A glutamate on a helix, one turn from a lysine and next door to a leucine, gives this site its character: opposite charges beside a greasy patch. The target is an addiction module antidote protein of the HigA family, from Bacteroidales, or possibly one domain of it.

Its sequence is: MNELTAYIPTHPGAVIKEELEYRQISQKKFAELVSMPYSMLNEILNGKRPVSAEFALSVEAALGISADLLGRMQTRYNFTLARKDQKTLARLDAIRNICASLL

The starting antibody Fv is: VH: QVQLVQSGAEMKKPGASVKVSCKASGYTFTSNKIHWVRQAPGQGLEWMGWINPYNGNTNYAQKFQDWVTMTRDTSINTAYMELRLRSDDTAVYYCARFIVERGLFRLGDWGQGTLVTVSS VL: DIQMTQSPSFLSASVGDRVTITCRASQGVKKWVAWYQQKPGKAPKLLIYAASNLHRGVPSRFGGSGSGTEFTLTISSLQPEDFATYYCQQLDESPDTFGPGTKVEIK

Modelled complex:
């Protein structure tokens, strides 16, 4: 098993995408409802763009899904990916080496 | 109680413009899109478009794209529909509040209508 | 643009009758159809939204059903105040088109 197949948390966009399908709201209609360009919404729903606080609040207003929940999911997603990124790991090691006398 | 109160009847000539107002009360004006719908005498309802009062964005039916301008003034909770008139534009013009709740949407509140008569 | 049709165009009925009005869309609109009542000189009044949801303050004798391309409005026992013109509207895809209306008159 390689690193990339271990665990990647659900992007909050995927939850929103499934909810729209369940409620029979097209992505195009939802983009209209929340006043967002369709391409930007599509990127969020496919995990290519983060769910912002403003968008999460718009989703809550429109669908009743907790904006706080969506924000926590996005944060978890961001940290999980960042902690596995080799560029990030190398940079953190460099920072630890430079700042060792401060601890 | 939600109310949408429209401006009074107008009589105009072809080529003039009319600006119909829709003053909202009883809710947060910027929270809901305002749709505009017209009805020619003896005819059915025709959707014209909407405005988002929060940001001023609009969506017009293609038939009206070059003829209508929808605006709003958030300081007085008022939406406007301005139309460059032709002889077949005689109608009652309605504003309506677009409501979204828990993924269900509808035009739940309507203004009383504004008759615009176009005569040569 | 999505065309909406209604049948019948005109309907004569008696108080107490069960009335059914049909609305058809030129393509699927899922559940996103609303029904309105309009009396002469008055604004349309919302009755039903999302095919089957009764708007607040609307009497329970009104009901809606359907999905996709075919929708119905039913009045289970027609009352004197129900003689009006009824319109459907699709809200799935802009422009949010209306049906041509069904006039319900007293027999």

HC and LC mark the antibody's heavy and light chains, each numbered sequentially; residues without either belong to the target. Every structure and binding outcome here comes from a model, and none is measured.

That glutamate is Glu32, and its neighbours are Lys29 and Leu33. Initially, HC CDR-H3 lies against Lys29, Leu33 and Ala62, while LC CDR-L1 meets the loop at Gln24.

Is binding diminished in the variant with alanine in place of LC Lys31? No, it is predicted to be undiminished, and the starting design remains the current lead. This lysine only grazes Arg23 and Gln24, and alanine still brushes Gln24. LC Trp32 loses its packing on Gln24 and LC Ser94 its hydrogen bond to Glu32, at no apparent cost.

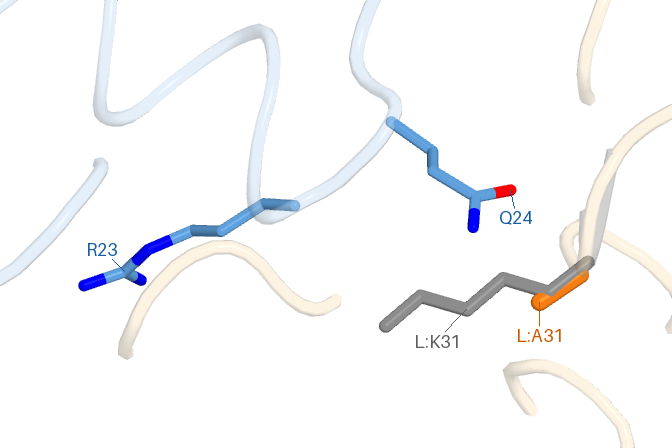
Alanine in place of LC Lys31 near Arg23 and Gln24, with the old side chain gray, the new one orange and the target blue. In every panel, a dashed line is a polar contact in that particular model; only those that persist from model to model count as bonds in the text.

Can tyrosine in place of LC Asp96 be regarded as beneficial? Yes, predicted binding improves, making this the current lead. The CDR-L3 aspartate puts a negative charge close to Glu32. Tyrosine removes that likely repulsion, rests against Glu32 and hydrogen-bonds to both it and Lys29. LC Lys31 also settles against Gln24, although the LC Ser94 bond goes.

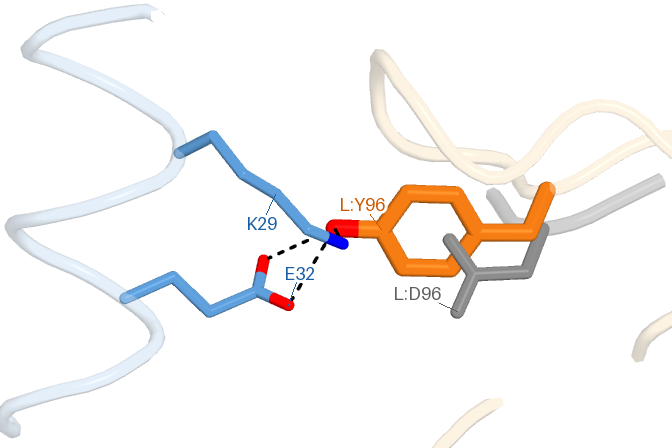
Tyrosine in place of LC Asp96, with Lys29 and Glu32.

With isoleucine in place of LC Lys31, does the antibody hold on as well as before? No, it is predicted to hold far less well. Lysine now lies against Gln24, whereas isoleucine yields no reliable complex. Since alanine was tolerated earlier, the branched shape may matter more than the lost charge.

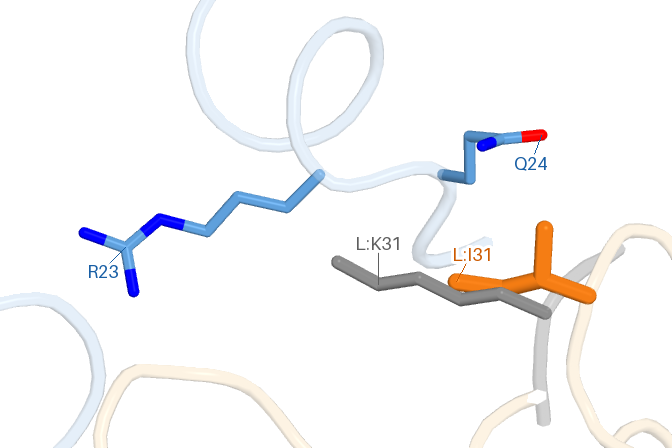
Isoleucine in place of LC Lys31, with Arg23 and Gln24.

Is binding improved or worsened by phenylalanine in place of HC Val100, glutamine in place of LC Lys31 and asparagine in place of LC Trp32? Worsened, the model says. Phenylalanine reaches beyond valine's Ala62 to Ile25, Phe30 and Leu33, and backbone bonds appear elsewhere. But both LC positions let go, giving up packing on Gln24 and Ile25 and tryptophan's bond to the Gln24 backbone, and LC Tyr96 stops packing on Glu32. These losses may outweigh the gains.

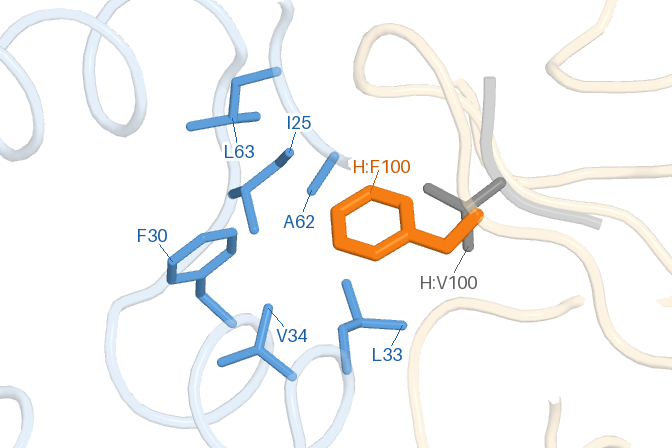
Phenylalanine in place of HC Val100, with Ile25, Phe30, Leu33, Val34, Ala62 and Leu63.

What is the call on arginine in place of LC Tyr96: keep, cut or indifferent? Cut; predicted binding is much worse. Tyrosine bonds to Lys29 and Glu32, while arginine leaves the model without a trustworthy arrangement. A positive charge might suit Glu32, but it would also face Lys29.

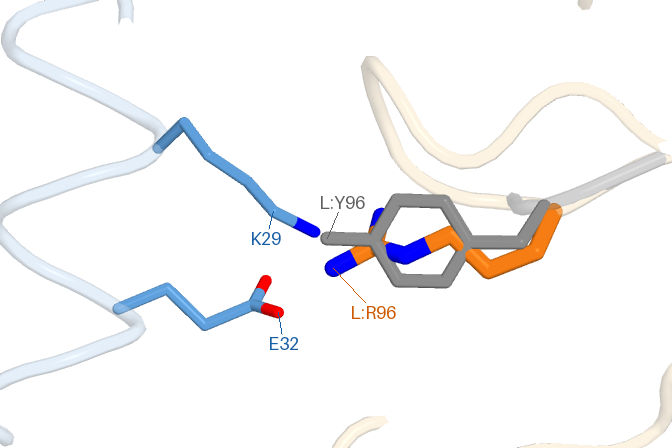
Arginine in place of LC Tyr96, overlaid on the earlier design's pose, with Lys29 and Glu32.

Are glutamine in place of HC Glu101, isoleucine in place of HC Arg102 and lysine in place of HC Phe105 likely to hurt? Yes, the predicted harm is large, and no dependable complex emerges. The original residues respectively skim Ala62, bond through the backbone to Arg23, and press against Lys29 and Leu33. Putting lysine beside Lys29 is a plausible culprit, but the three effects cannot be separated.

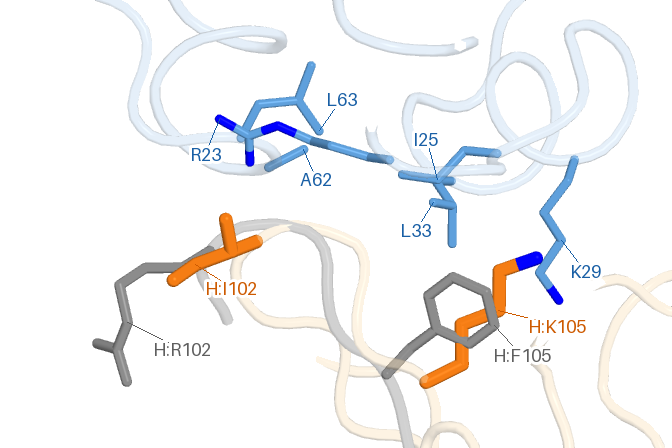
Isoleucine in place of HC Arg102 and lysine in place of HC Phe105, overlaid on the earlier pose, with Arg23, Ile25, Lys29, Leu33, Ala62 and Leu63.

Is binding diminished with tyrosine in place of HC Arg106? No, it is predicted to be enhanced, and this variant becomes the current lead. Neither residue at this CDR-H3 position keeps steady contact with the target, so the contacts do not explain the gain.

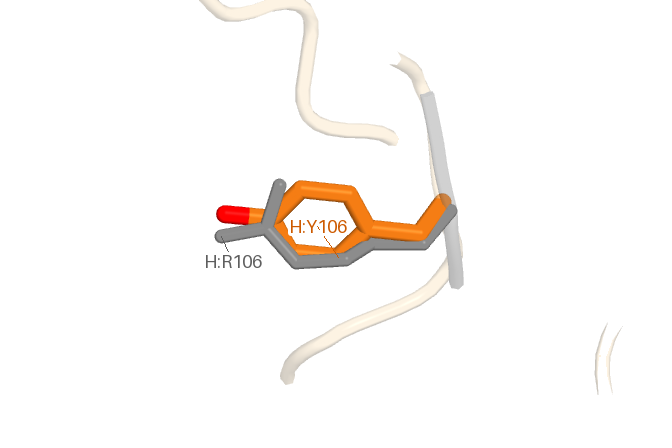
Tyrosine in place of HC Arg106, with no target residue near enough to draw.

Can valine in place of HC Phe105 be considered helpful? No, it is computed to be highly detrimental. The ring covers Lys29 and Leu33, and with valine the model finds no convincing fit. Valine is hydrophobic too, so size and shape probably matter here.

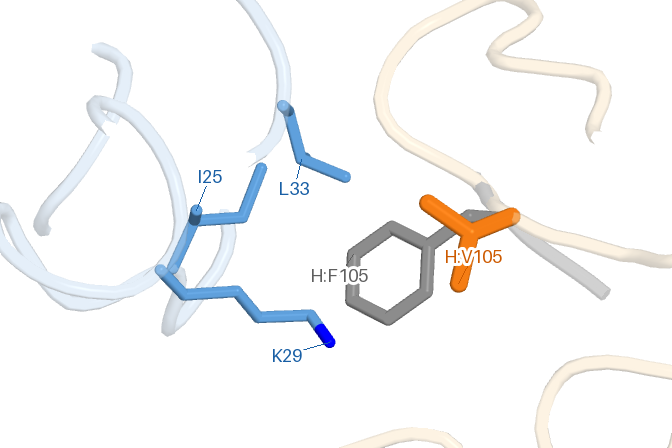
Valine in place of HC Phe105, with Ile25, Lys29 and Leu33.

Does the variant with lysine in place of LC Leu91 hold on as well? No, its predicted hold is far weaker. Both residues bond to Lys29 through their backbone, so the contacts offer no explanation. Perhaps the added charge sits badly within CDR-L3.

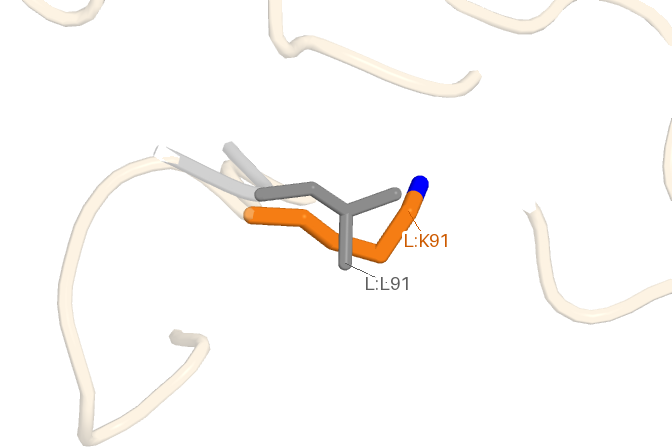
Lysine in place of LC Leu91, with no target residue in drawing range.

Do asparagines in place of HC Lys33, LC Lys30 and LC Lys31 improve or worsen binding? They worsen it in the model. LC Asn30 keeps the packing on Gln24 and adds a bond to its backbone, but LC Asn31 now only brushes that residue. In CDR-H1, HC Asn33 loses lysine's bond to the Glu32 backbone, perhaps being too short. No single replacement can be blamed.

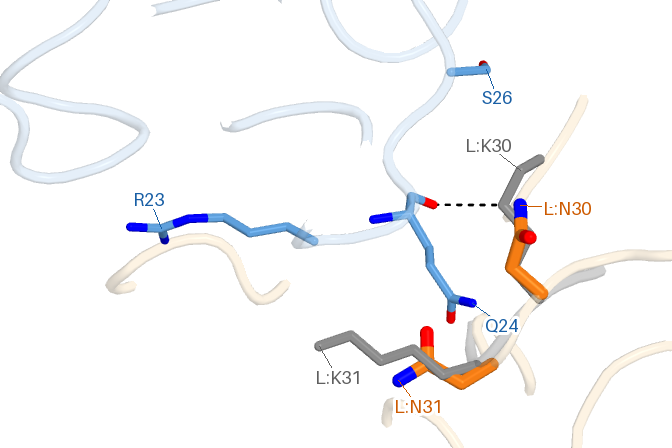
Asparagines in place of LC Lys30 and LC Lys31, with Arg23, Gln24 and Ser26.

Keep, cut or indifferent for tyrosine in place of HC Lys33? Cut; predicted binding worsens. Tyrosine retains the bond to the Glu32 backbone and adds packing, while HC Trp50 bonds to Glu32 and LC Glu93 forms a salt bridge with Lys28. However, HC Val100, HC Arg102 and HC Gly103 lose their contacts with Ala62 and Arg23. The local gains seem to cost CDR-H3 part of its grip.

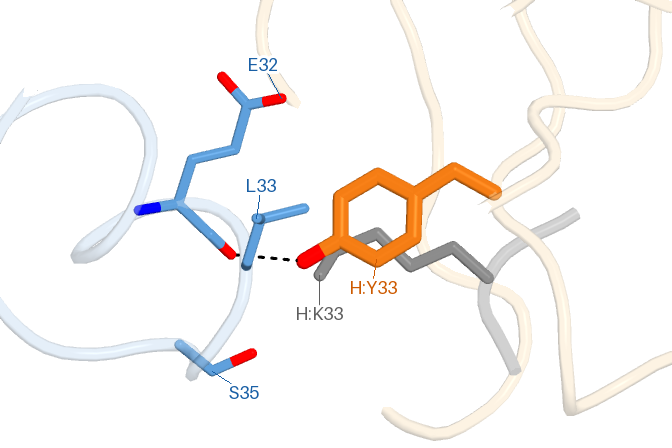
Tyrosine in place of HC Lys33, with Glu32, Leu33 and Ser35.

Is asparagine in place of LC Asp92 likely to hurt the interaction? Yes, the model expects so. Both residues merely graze Lys29, so direct contact explains little, though the lost negative charge may have attracted that lysine from a distance.

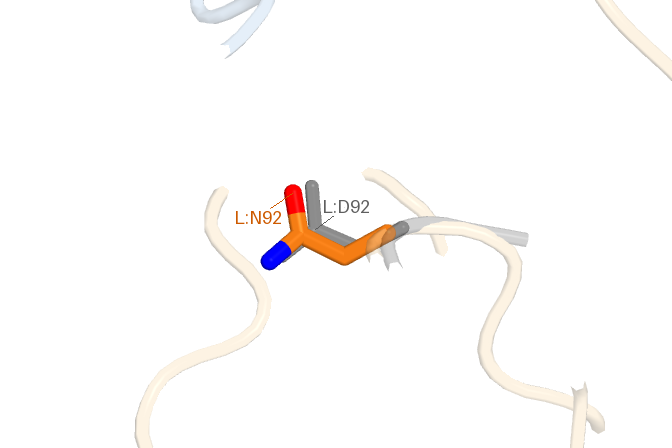
Asparagine in place of LC Asp92, with no target residue close enough to show.

Is binding diminished with threonine in place of LC Tyr96? Yes, by prediction it is. Threonine makes no lasting contact where tyrosine engages both Lys29 and Glu32. A hydroxyl apparently needs the ring's reach to be useful here.

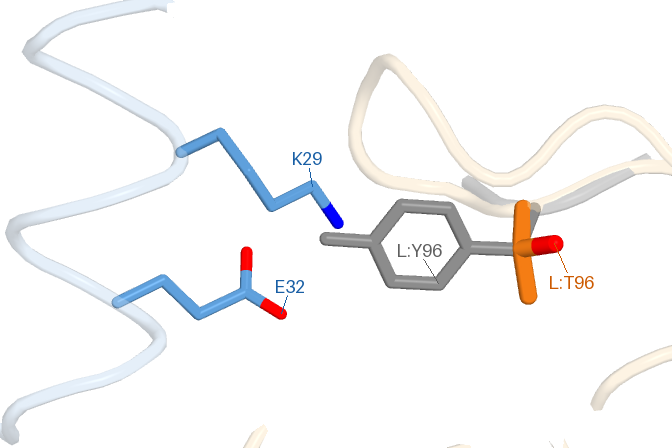
Threonine in place of LC Tyr96, with Lys29 and Glu32.

Can aspartate in place of HC Gly103 be regarded as beneficial? No, predicted binding suffers greatly, with no credible complex. Glycine makes a backbone-to-backbone hydrogen bond with Ala62, a close approach that may leave no room for a side chain.

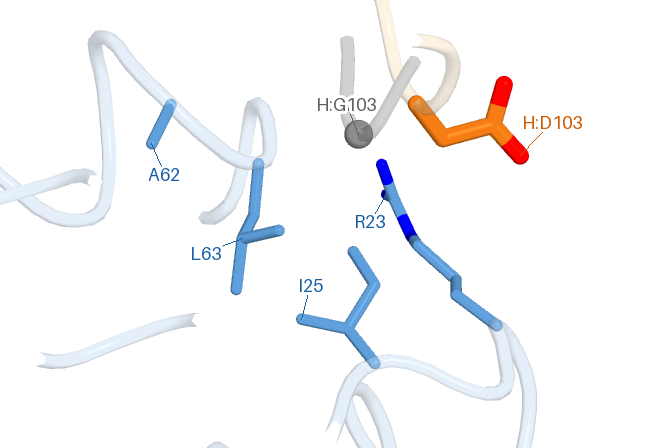
Aspartate in place of HC Gly103, with Arg23, Ile25, Ala62 and Leu63.

With isoleucine in place of HC Gly103, does the antibody hold on as well? No, it is predicted to hold much less well, and again the model cannot place it reliably. Charged and hydrophobic replacements fare alike, suggesting that the Ala62 bond needs glycine's smallness or backbone freedom.

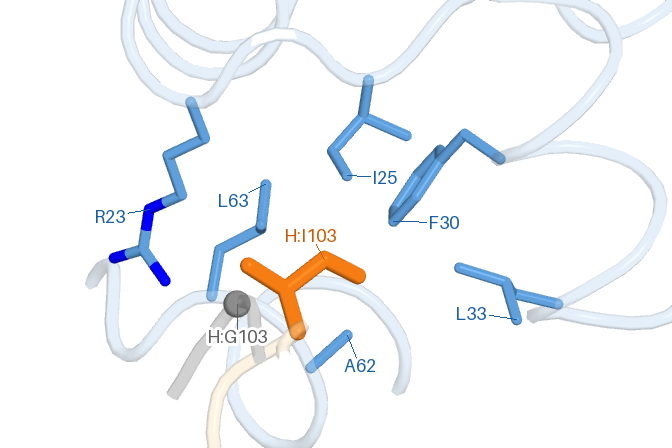
Isoleucine in place of HC Gly103, with Arg23, Ile25, Phe30, Leu33, Ala62 and Leu63.

Is binding improved or worsened by phenylalanine in place of both HC Lys33 and HC Val100, with leucine in place of HC Phe98? Improved, the model predicts, giving us a new current lead. HC Phe33 trades lysine's backbone bond for packing on Glu32, and HC Trp50 gains a bond to that glutamate. HC Leu98 retreats to a faint touch on Leu33, while HC Phe100 covers Phe30 and Leu33 as well as Ala62. The smaller leucine may make room for the new rings, but credit belongs to the set.

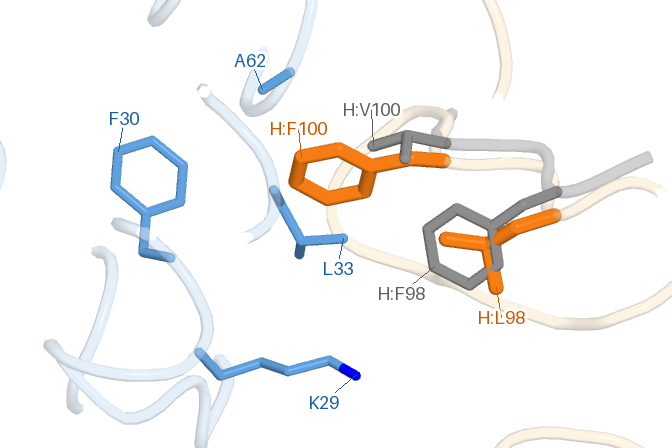
Phenylalanine in place of HC Val100 and leucine in place of HC Phe98, with Lys29, Phe30, Leu33 and Ala62.

And the call on glutamate in place of HC Arg102? Indifferent; predicted binding is flat, so the current lead stands. Both residues bond to Arg23 through their backbone, which probably explains why reversing the charge matters so little.

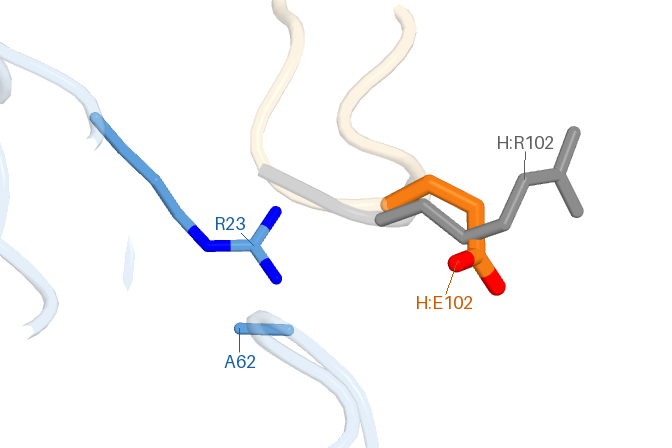
Glutamate in place of HC Arg102, with Arg23 and Ala62.

The best design thus carries LC Tyr96 with HC Phe33, HC Leu98, HC Phe100 and HC Tyr106. It is predicted to bind far better than the start, with a confidently modelled interface.

Its sequence is: VH: QVQLVQSGAEMKKPGASVKVSCKASGYTFTSNFIHWVRQAPGQGLEWMGWINPYNGNTNYAQKFQDWVTMTRDTSINTAYMELRLRSDDTAVYYCARLIFERGLFYLGDWGQGTLVTVSS VL: DIQMTQSPSFLSASVGDRVTITCRASQGVKKWVAWYQQKPGKAPKLLIYAASNLHRGVPSRFGGSGSGTEFTLTISSLQPEDFATYYCQQLDESPYTFGPGTKVEIK

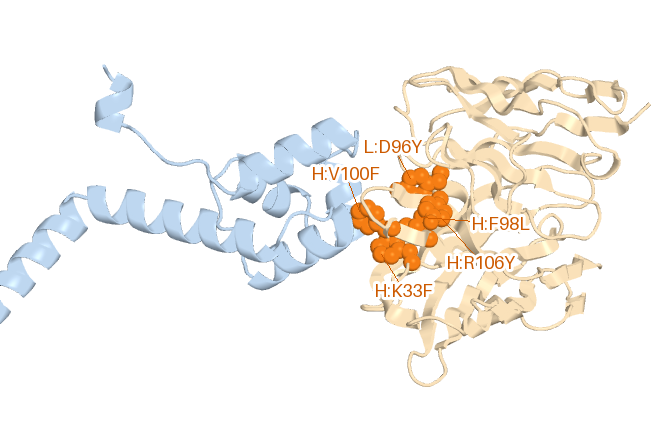
The final complex, with the target pale blue, the antibody pale orange and the changed side chains as orange spheres.

What, then, does this target want? The predictions favor aromatic side chains: tyrosine at LC 96 to bridge Lys29 and Glu32, and phenylalanine at HC 105 over Ile25, Lys29 and Leu33. They favor HC Phe33 on Glu32 and HC Phe100 on the Phe30, Leu33 and Ala62 patch, as a package with HC Leu98, and HC Tyr106 for reasons unseen. HC Trp50 on Glu32, HC Asn52 on Ser35, and LC Lys30, LC Lys31 and LC Trp32 around Gln24 complete the side-chain contacts. Backbone bonds come from HC Gly103, LC Leu91 and HC 102, of which only the last proves tolerant of replacement.

The predictions argue against a charged or short residue at LC 96, a small one at HC 105 and a side chain at HC 103. They also disfavor isoleucine at LC 31, lysine at LC 91, neutralizing LC Asp92, and new contacts at Glu32 that come at the expense of the CDR-H3 hold on Arg23 and Ala62.